Biochemist: How does a small helical protein hold on to a surface crowded with carboxylates, where charged groups favor water and nonpolar side chains lie scattered among them? That is the problem at this site on a DUF2283 domain-containing protein from Sphaerobacteraceae.

The target: MRLRYDPTTNSLRLSLDREPGETSRTVDLPGYVDVGEGGRLVGVEIVPPPGLDLTAALQPWTDDPVAAEYVDVDPDSAYITLSVPEEGIDREQVRAAQATLRAELDDTRRLVALAIPRRGTGYEISYPSGNQ

The starting minibinder, 71 residues long: LSGKERIARRLLAYQRQFREIMEKLRAAKDPRDVELYGRQAEGVISEMWAVGVNANYFERMLKRMLARKAQ

Structural biologist: All the structures and binding effects here are computed, not measured. Each mutant is compared with the template, meaning the best design so far.

Biochemist: What does R60E do to the binder?

Structural biologist: Arg60, in helix 3, rests against target Tyr32 and forms salt bridges with Asp34 and Glu45. The replacement is predicted to be severely damaging. No reliable binding pose emerges, plausibly because a negative charge would face two carboxylates.

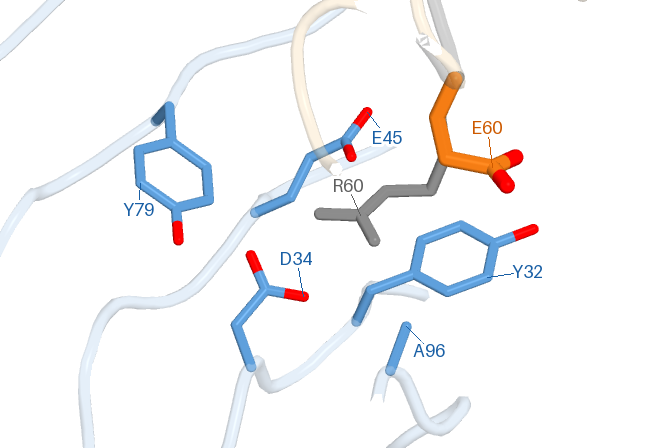
R60E is laid onto the template's pose near target Tyr32, Asp34 and Glu45, with the old side chain gray, the new one orange and target residues blue. Here and below, any dashes link polar atoms that lie close in one sampled model; some don't hold up in repeat predictions, and the text doesn't count them.

Biochemist: And W49R, in helix 2?

Structural biologist: Trp49 lies against target Asp90 and Arg91. The mutant ranks lower. Arginine only grazes Arg91, and despite new contacts from helix 1, binder Gly52 and Asn56 lose their hydrogen bonds to target Ile89 and Asp34. The broad indole may steady this region.

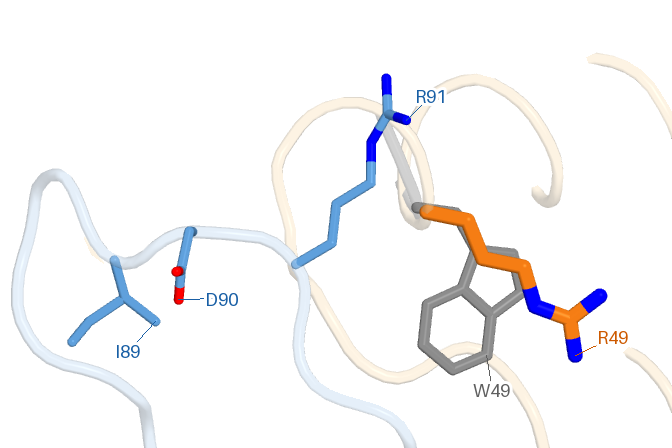
W49R is shown with target Ile89, Asp90 and Arg91.

Biochemist: What about an aromatic ring at position 60, R60Y?

Structural biologist: This removes the arginine that bridges target Asp34 and Glu45, and comes out far behind in the prediction. The binder cannot be placed with confidence, suggesting that a ring is no substitute for the charge.

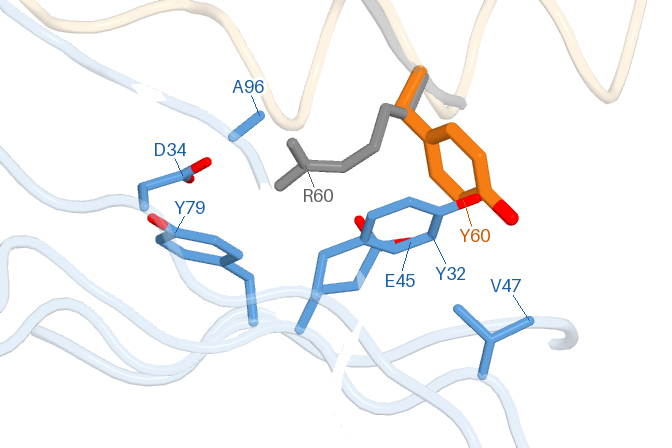
R60Y is overlaid on the template's pose beside target Tyr32, Asp34 and Glu45.

Biochemist: How does R64Y fare, one turn along?

Structural biologist: Arg64 pairs with target Glu45 and hydrogen-bonds to Ser77. The modelled interface deteriorates. Tyrosine makes neither interaction and merely brushes target Tyr32, so the lost polar contacts probably account for the drop.

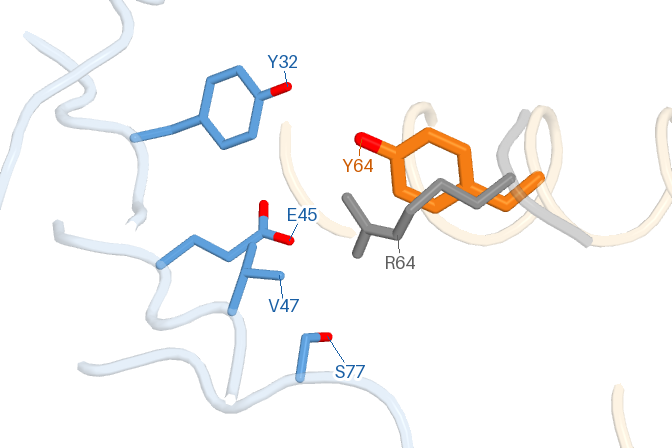
R64Y appears with target Tyr32, Glu45 and Ser77.

Biochemist: Over in helix 1, what happens with I7M?

Structural biologist: Ile7 touches target Val84. The replacement is predicted to be advantageous, and this mutant becomes the template. Methionine lies against target Glu86, which binder Lys4 stops touching. A flexible, unbranched chain may fit this target loop better.

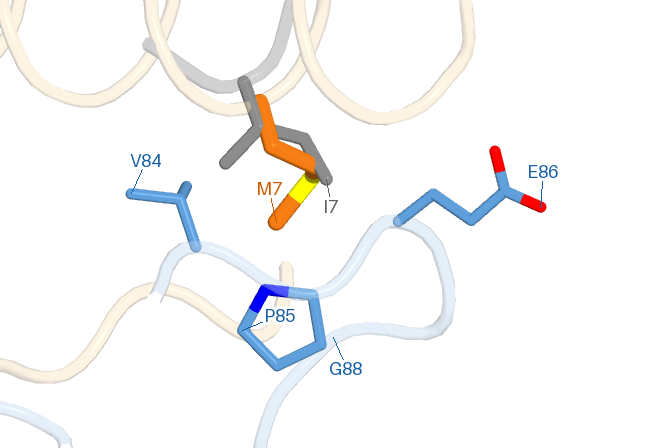
I7M is drawn beside target Val84, Pro85 and Glu86.

Biochemist: And M61Q on that template?

Structural biologist: Met61, in helix 3, contacts target Asp74. Glutamine is predicted to be tolerated, without a gain, so methionine stays. The amide hydrogen-bonds to target Ser77, perhaps just making up for the lost packing.

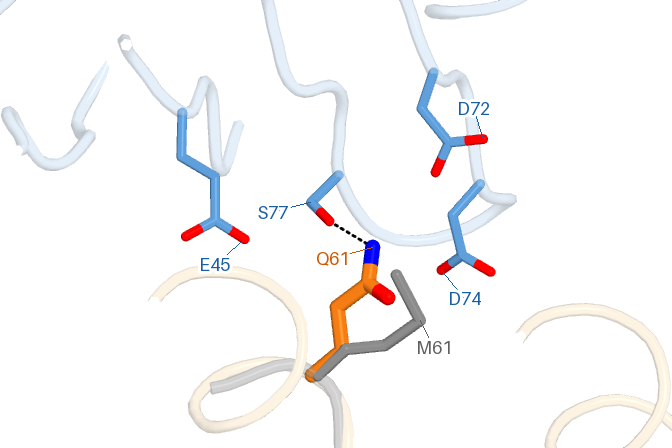
M61Q is shown near target Asp74 and Ser77.

Biochemist: What does W49R do with Met7 present?

Structural biologist: Here Trp49 touches target Val94 as well as Asp90 and Arg91. The replacement is expected to reduce affinity. Arginine hardly reaches Arg91, and the same Gly52 and Asn56 hydrogen bonds disappear. A cation probably makes a poor neighbor for the target's arginine.

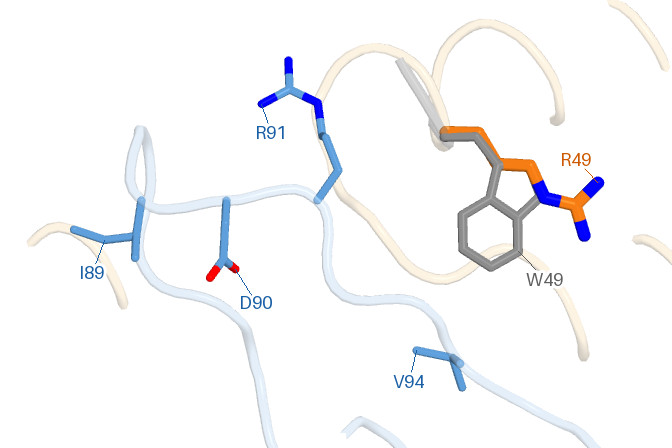
W49R appears among target Asp90, Arg91 and Val94.

Biochemist: How about L12R?

Structural biologist: Leu12, in helix 1, leans on target Glu69. The mutant ranks about level and is not kept. Arginine preserves the contact and adds a salt bridge to Glu69, whose benefit may be cancelled by the cost of stripping water from both charges.

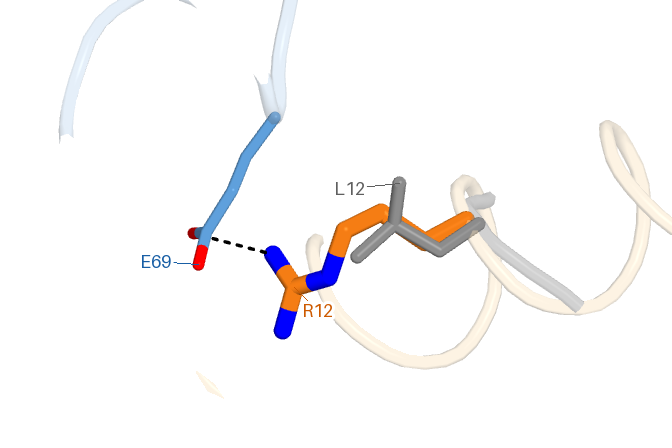
L12R is drawn with target Glu69.

Biochemist: What comes of A8Y?

Structural biologist: Ala8, also in helix 1, touches target Tyr70. The prediction is essentially unchanged, and the template stands. Tyrosine contacts target Glu69, Tyr70 and Val84 and hydrogen-bonds to the backbone of the first two. These extra contacts leave the lack of gain unexplained.

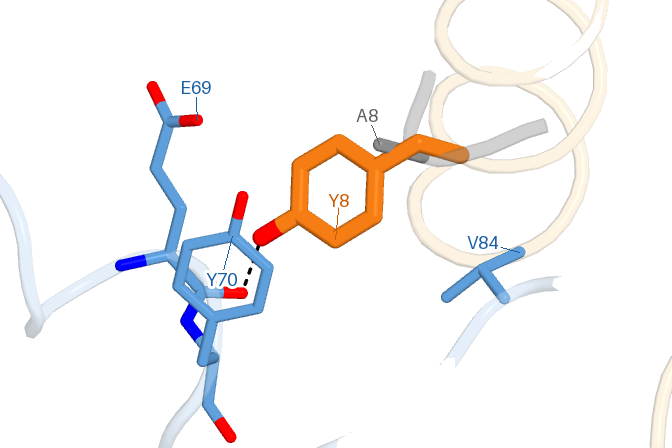
A8Y is shown with target Glu69, Tyr70 and Val84.

Biochemist: And M61N, with a shorter amide than glutamine?

Structural biologist: Met61 again starts against target Asp74. The replacement is predicted to be neutral and is not carried forward. Asparagine also hydrogen-bonds to target Ser77, so packing and polar contact seem interchangeable here.

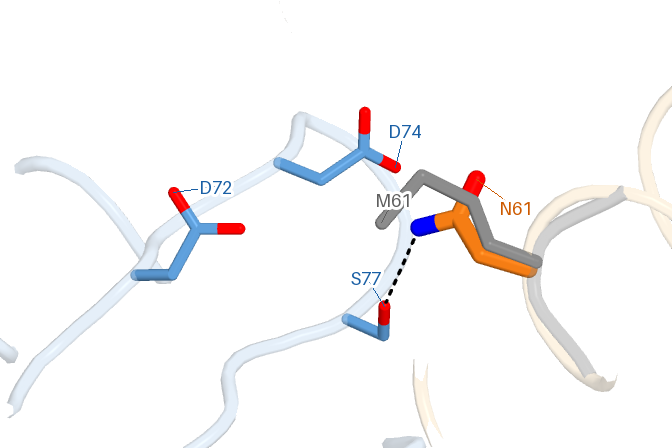
M61N appears beside target Asp72, Asp74 and Ser77.

Biochemist: How does R60Y behave in the Met7 template?

Structural biologist: Arg60 still engages target Tyr32, Asp34 and Glu45. The mutant ranks far lower, again with no dependable pose. The paired salt bridges look like an anchor for the whole binder.

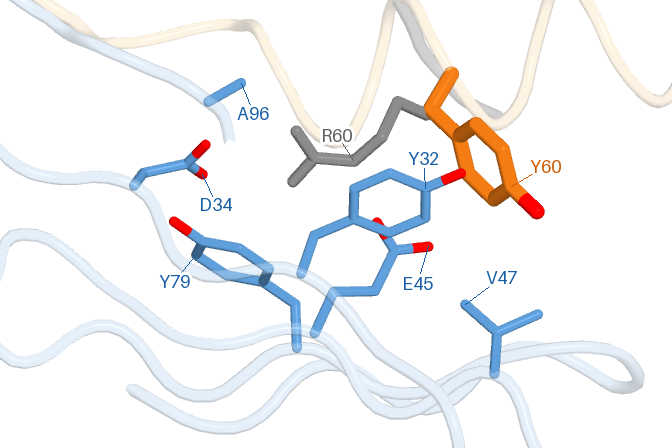
R60Y is superimposed on the template's pose near target Tyr32, Asp34 and Glu45.

Biochemist: What about A8V?

Structural biologist: Alanine reaches only target Tyr70. With valine the modelled interface improves, and the template now carries I7M+A8V. Val8 touches both Tyr70 and Val84 on the target. Since tyrosine reaches them too without benefit, the advantage may lie in a compact, nonpolar fit.

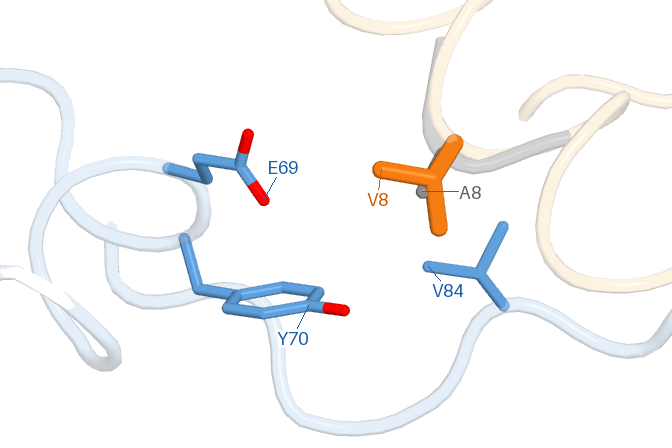
A8V is drawn near target Glu69, Tyr70 and Val84.

Biochemist: And W49R alongside those two replacements?

Structural biologist: Trp49 still covers target Asp90, Arg91 and Val94. The mutant comes out behind in the prediction. Arg49 makes a backbone-mediated hydrogen bond with Arg91, but the Gly52 and Asn56 bonds are lost once more. Across these templates, the ring's packing appears to support neighboring contacts.

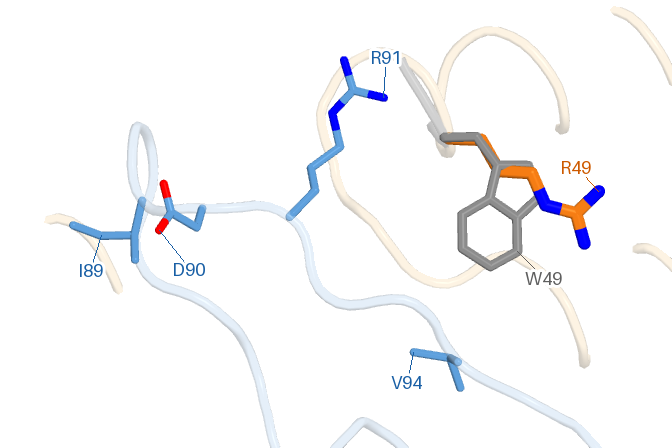
W49R is shown beside target Ile89, Asp90, Arg91 and Val94.

Biochemist: What does L12E do?

Structural biologist: Leu12 sits against target Glu69. Glutamate is predicted to be tolerated, though leucine remains in the template. The replacement brings two negative charges close together. As neither charge shifts the ranking, water may screen this position.

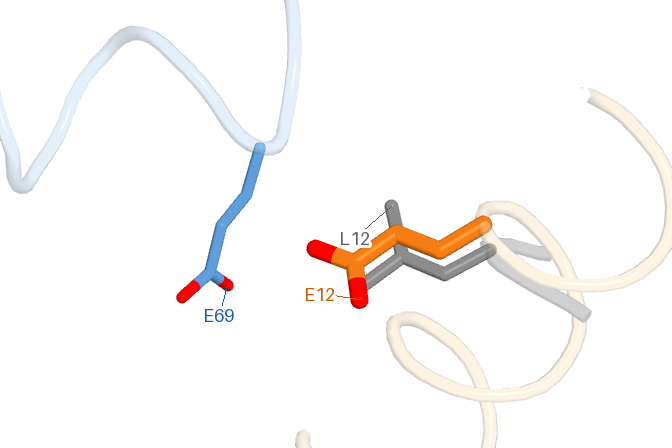
L12E appears with target Glu69.

Biochemist: How does M7Y compare?

Structural biologist: Met7 contacts target Glu86. The mutant ranks about the same, so methionine is retained. Tyrosine settles against target Val84 and Ile89, while binder Val8 loses Val84 and Leu11 loses target Thr81. The gains and losses may balance.

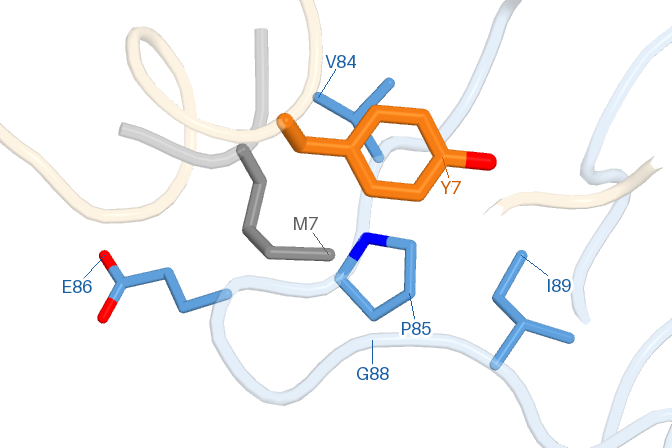
M7Y is drawn with target Val84, Glu86 and Ile89.

Biochemist: What happens with R19K?

Structural biologist: Arg19, in helix 1, forms a salt bridge with target Asp72. Lysine is expected to enhance affinity and joins the template. It pairs with both Asp72 and Asp74 and hydrogen-bonds to the backbone of target Val73. Asp74 also gains a hydrogen bond from binder Tyr57 while losing its bridge to binder Arg26. The smaller ammonium group may fit between the carboxylates better than a guanidinium.

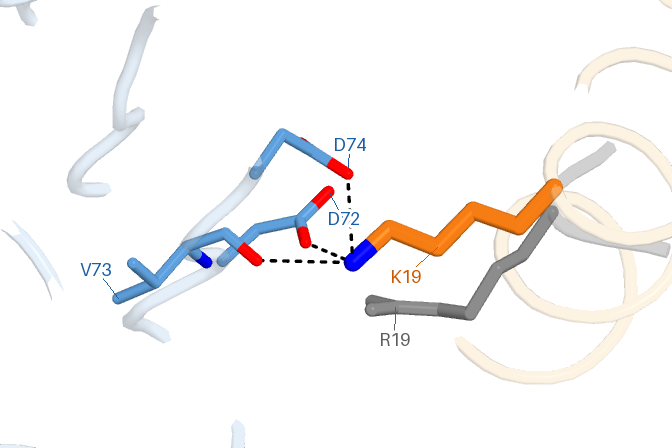
R19K is shown with target Asp72, Val73 and Asp74.

Biochemist: And E59Y?

Structural biologist: Glu59, in helix 3, pairs with target Arg91. The prediction hardly moves, and glutamate stays. Tyrosine finds no lasting target contact, which suggests that the salt bridge contributes little overall.

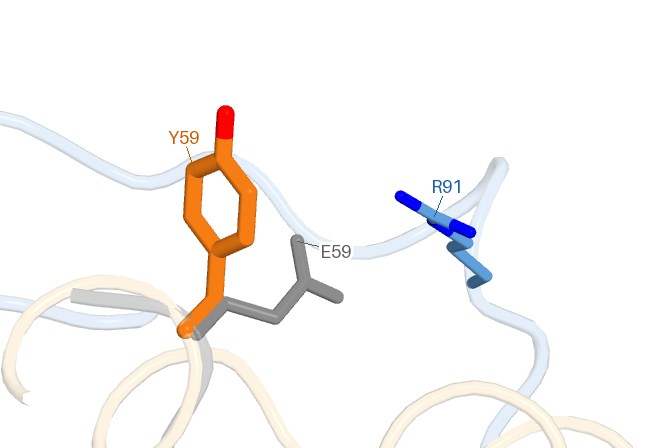
E59Y appears with target Arg91.

Biochemist: Which design ranks highest overall?

Structural biologist: The one carrying I7M+A8V+R19K, which ranks far above the start and has a confidently predicted interface.

Its sequence: LSGKERMVRRLLAYQRQFKEIMEKLRAAKDPRDVELYGRQAEGVISEMWAVGVNANYFERMLKRMLARKAQ

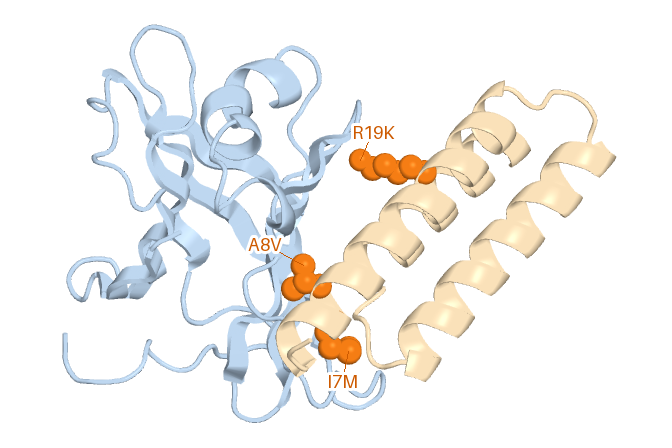
The whole final complex shows the target in pale blue and the binder in pale orange, with the side chains changed by I7M+A8V+R19K as orange spheres.

Biochemist: So what does this target want from a binder?

Structural biologist: The predictions favor positive charge placed where the target's carboxylates cluster. Binder Arg60 matters most among the positions varied, bridging Asp34 and Glu45. Arg64 adds a second bridge to Glu45, and lysine at 19 spans target Asp72 and Asp74.

They also favor fitted packing: tryptophan at 49 against target Asp90, Arg91 and Val94, a compact valine at 8 against Tyr70 and Val84, and methionine at 7 along Glu86, although tyrosine does about as well there. Binder Gly52, Asn54, Asn56 and Tyr57 supply hydrogen bonds in the model, but no mutant tests them directly.

The replacements to avoid, according to the predictions, are glutamate or tyrosine at 60, tyrosine at 64 and arginine at 49. Positions 12, 59 and 61 accept the alternatives tried, and an added salt bridge or hydrogen bond does not by itself raise predicted affinity.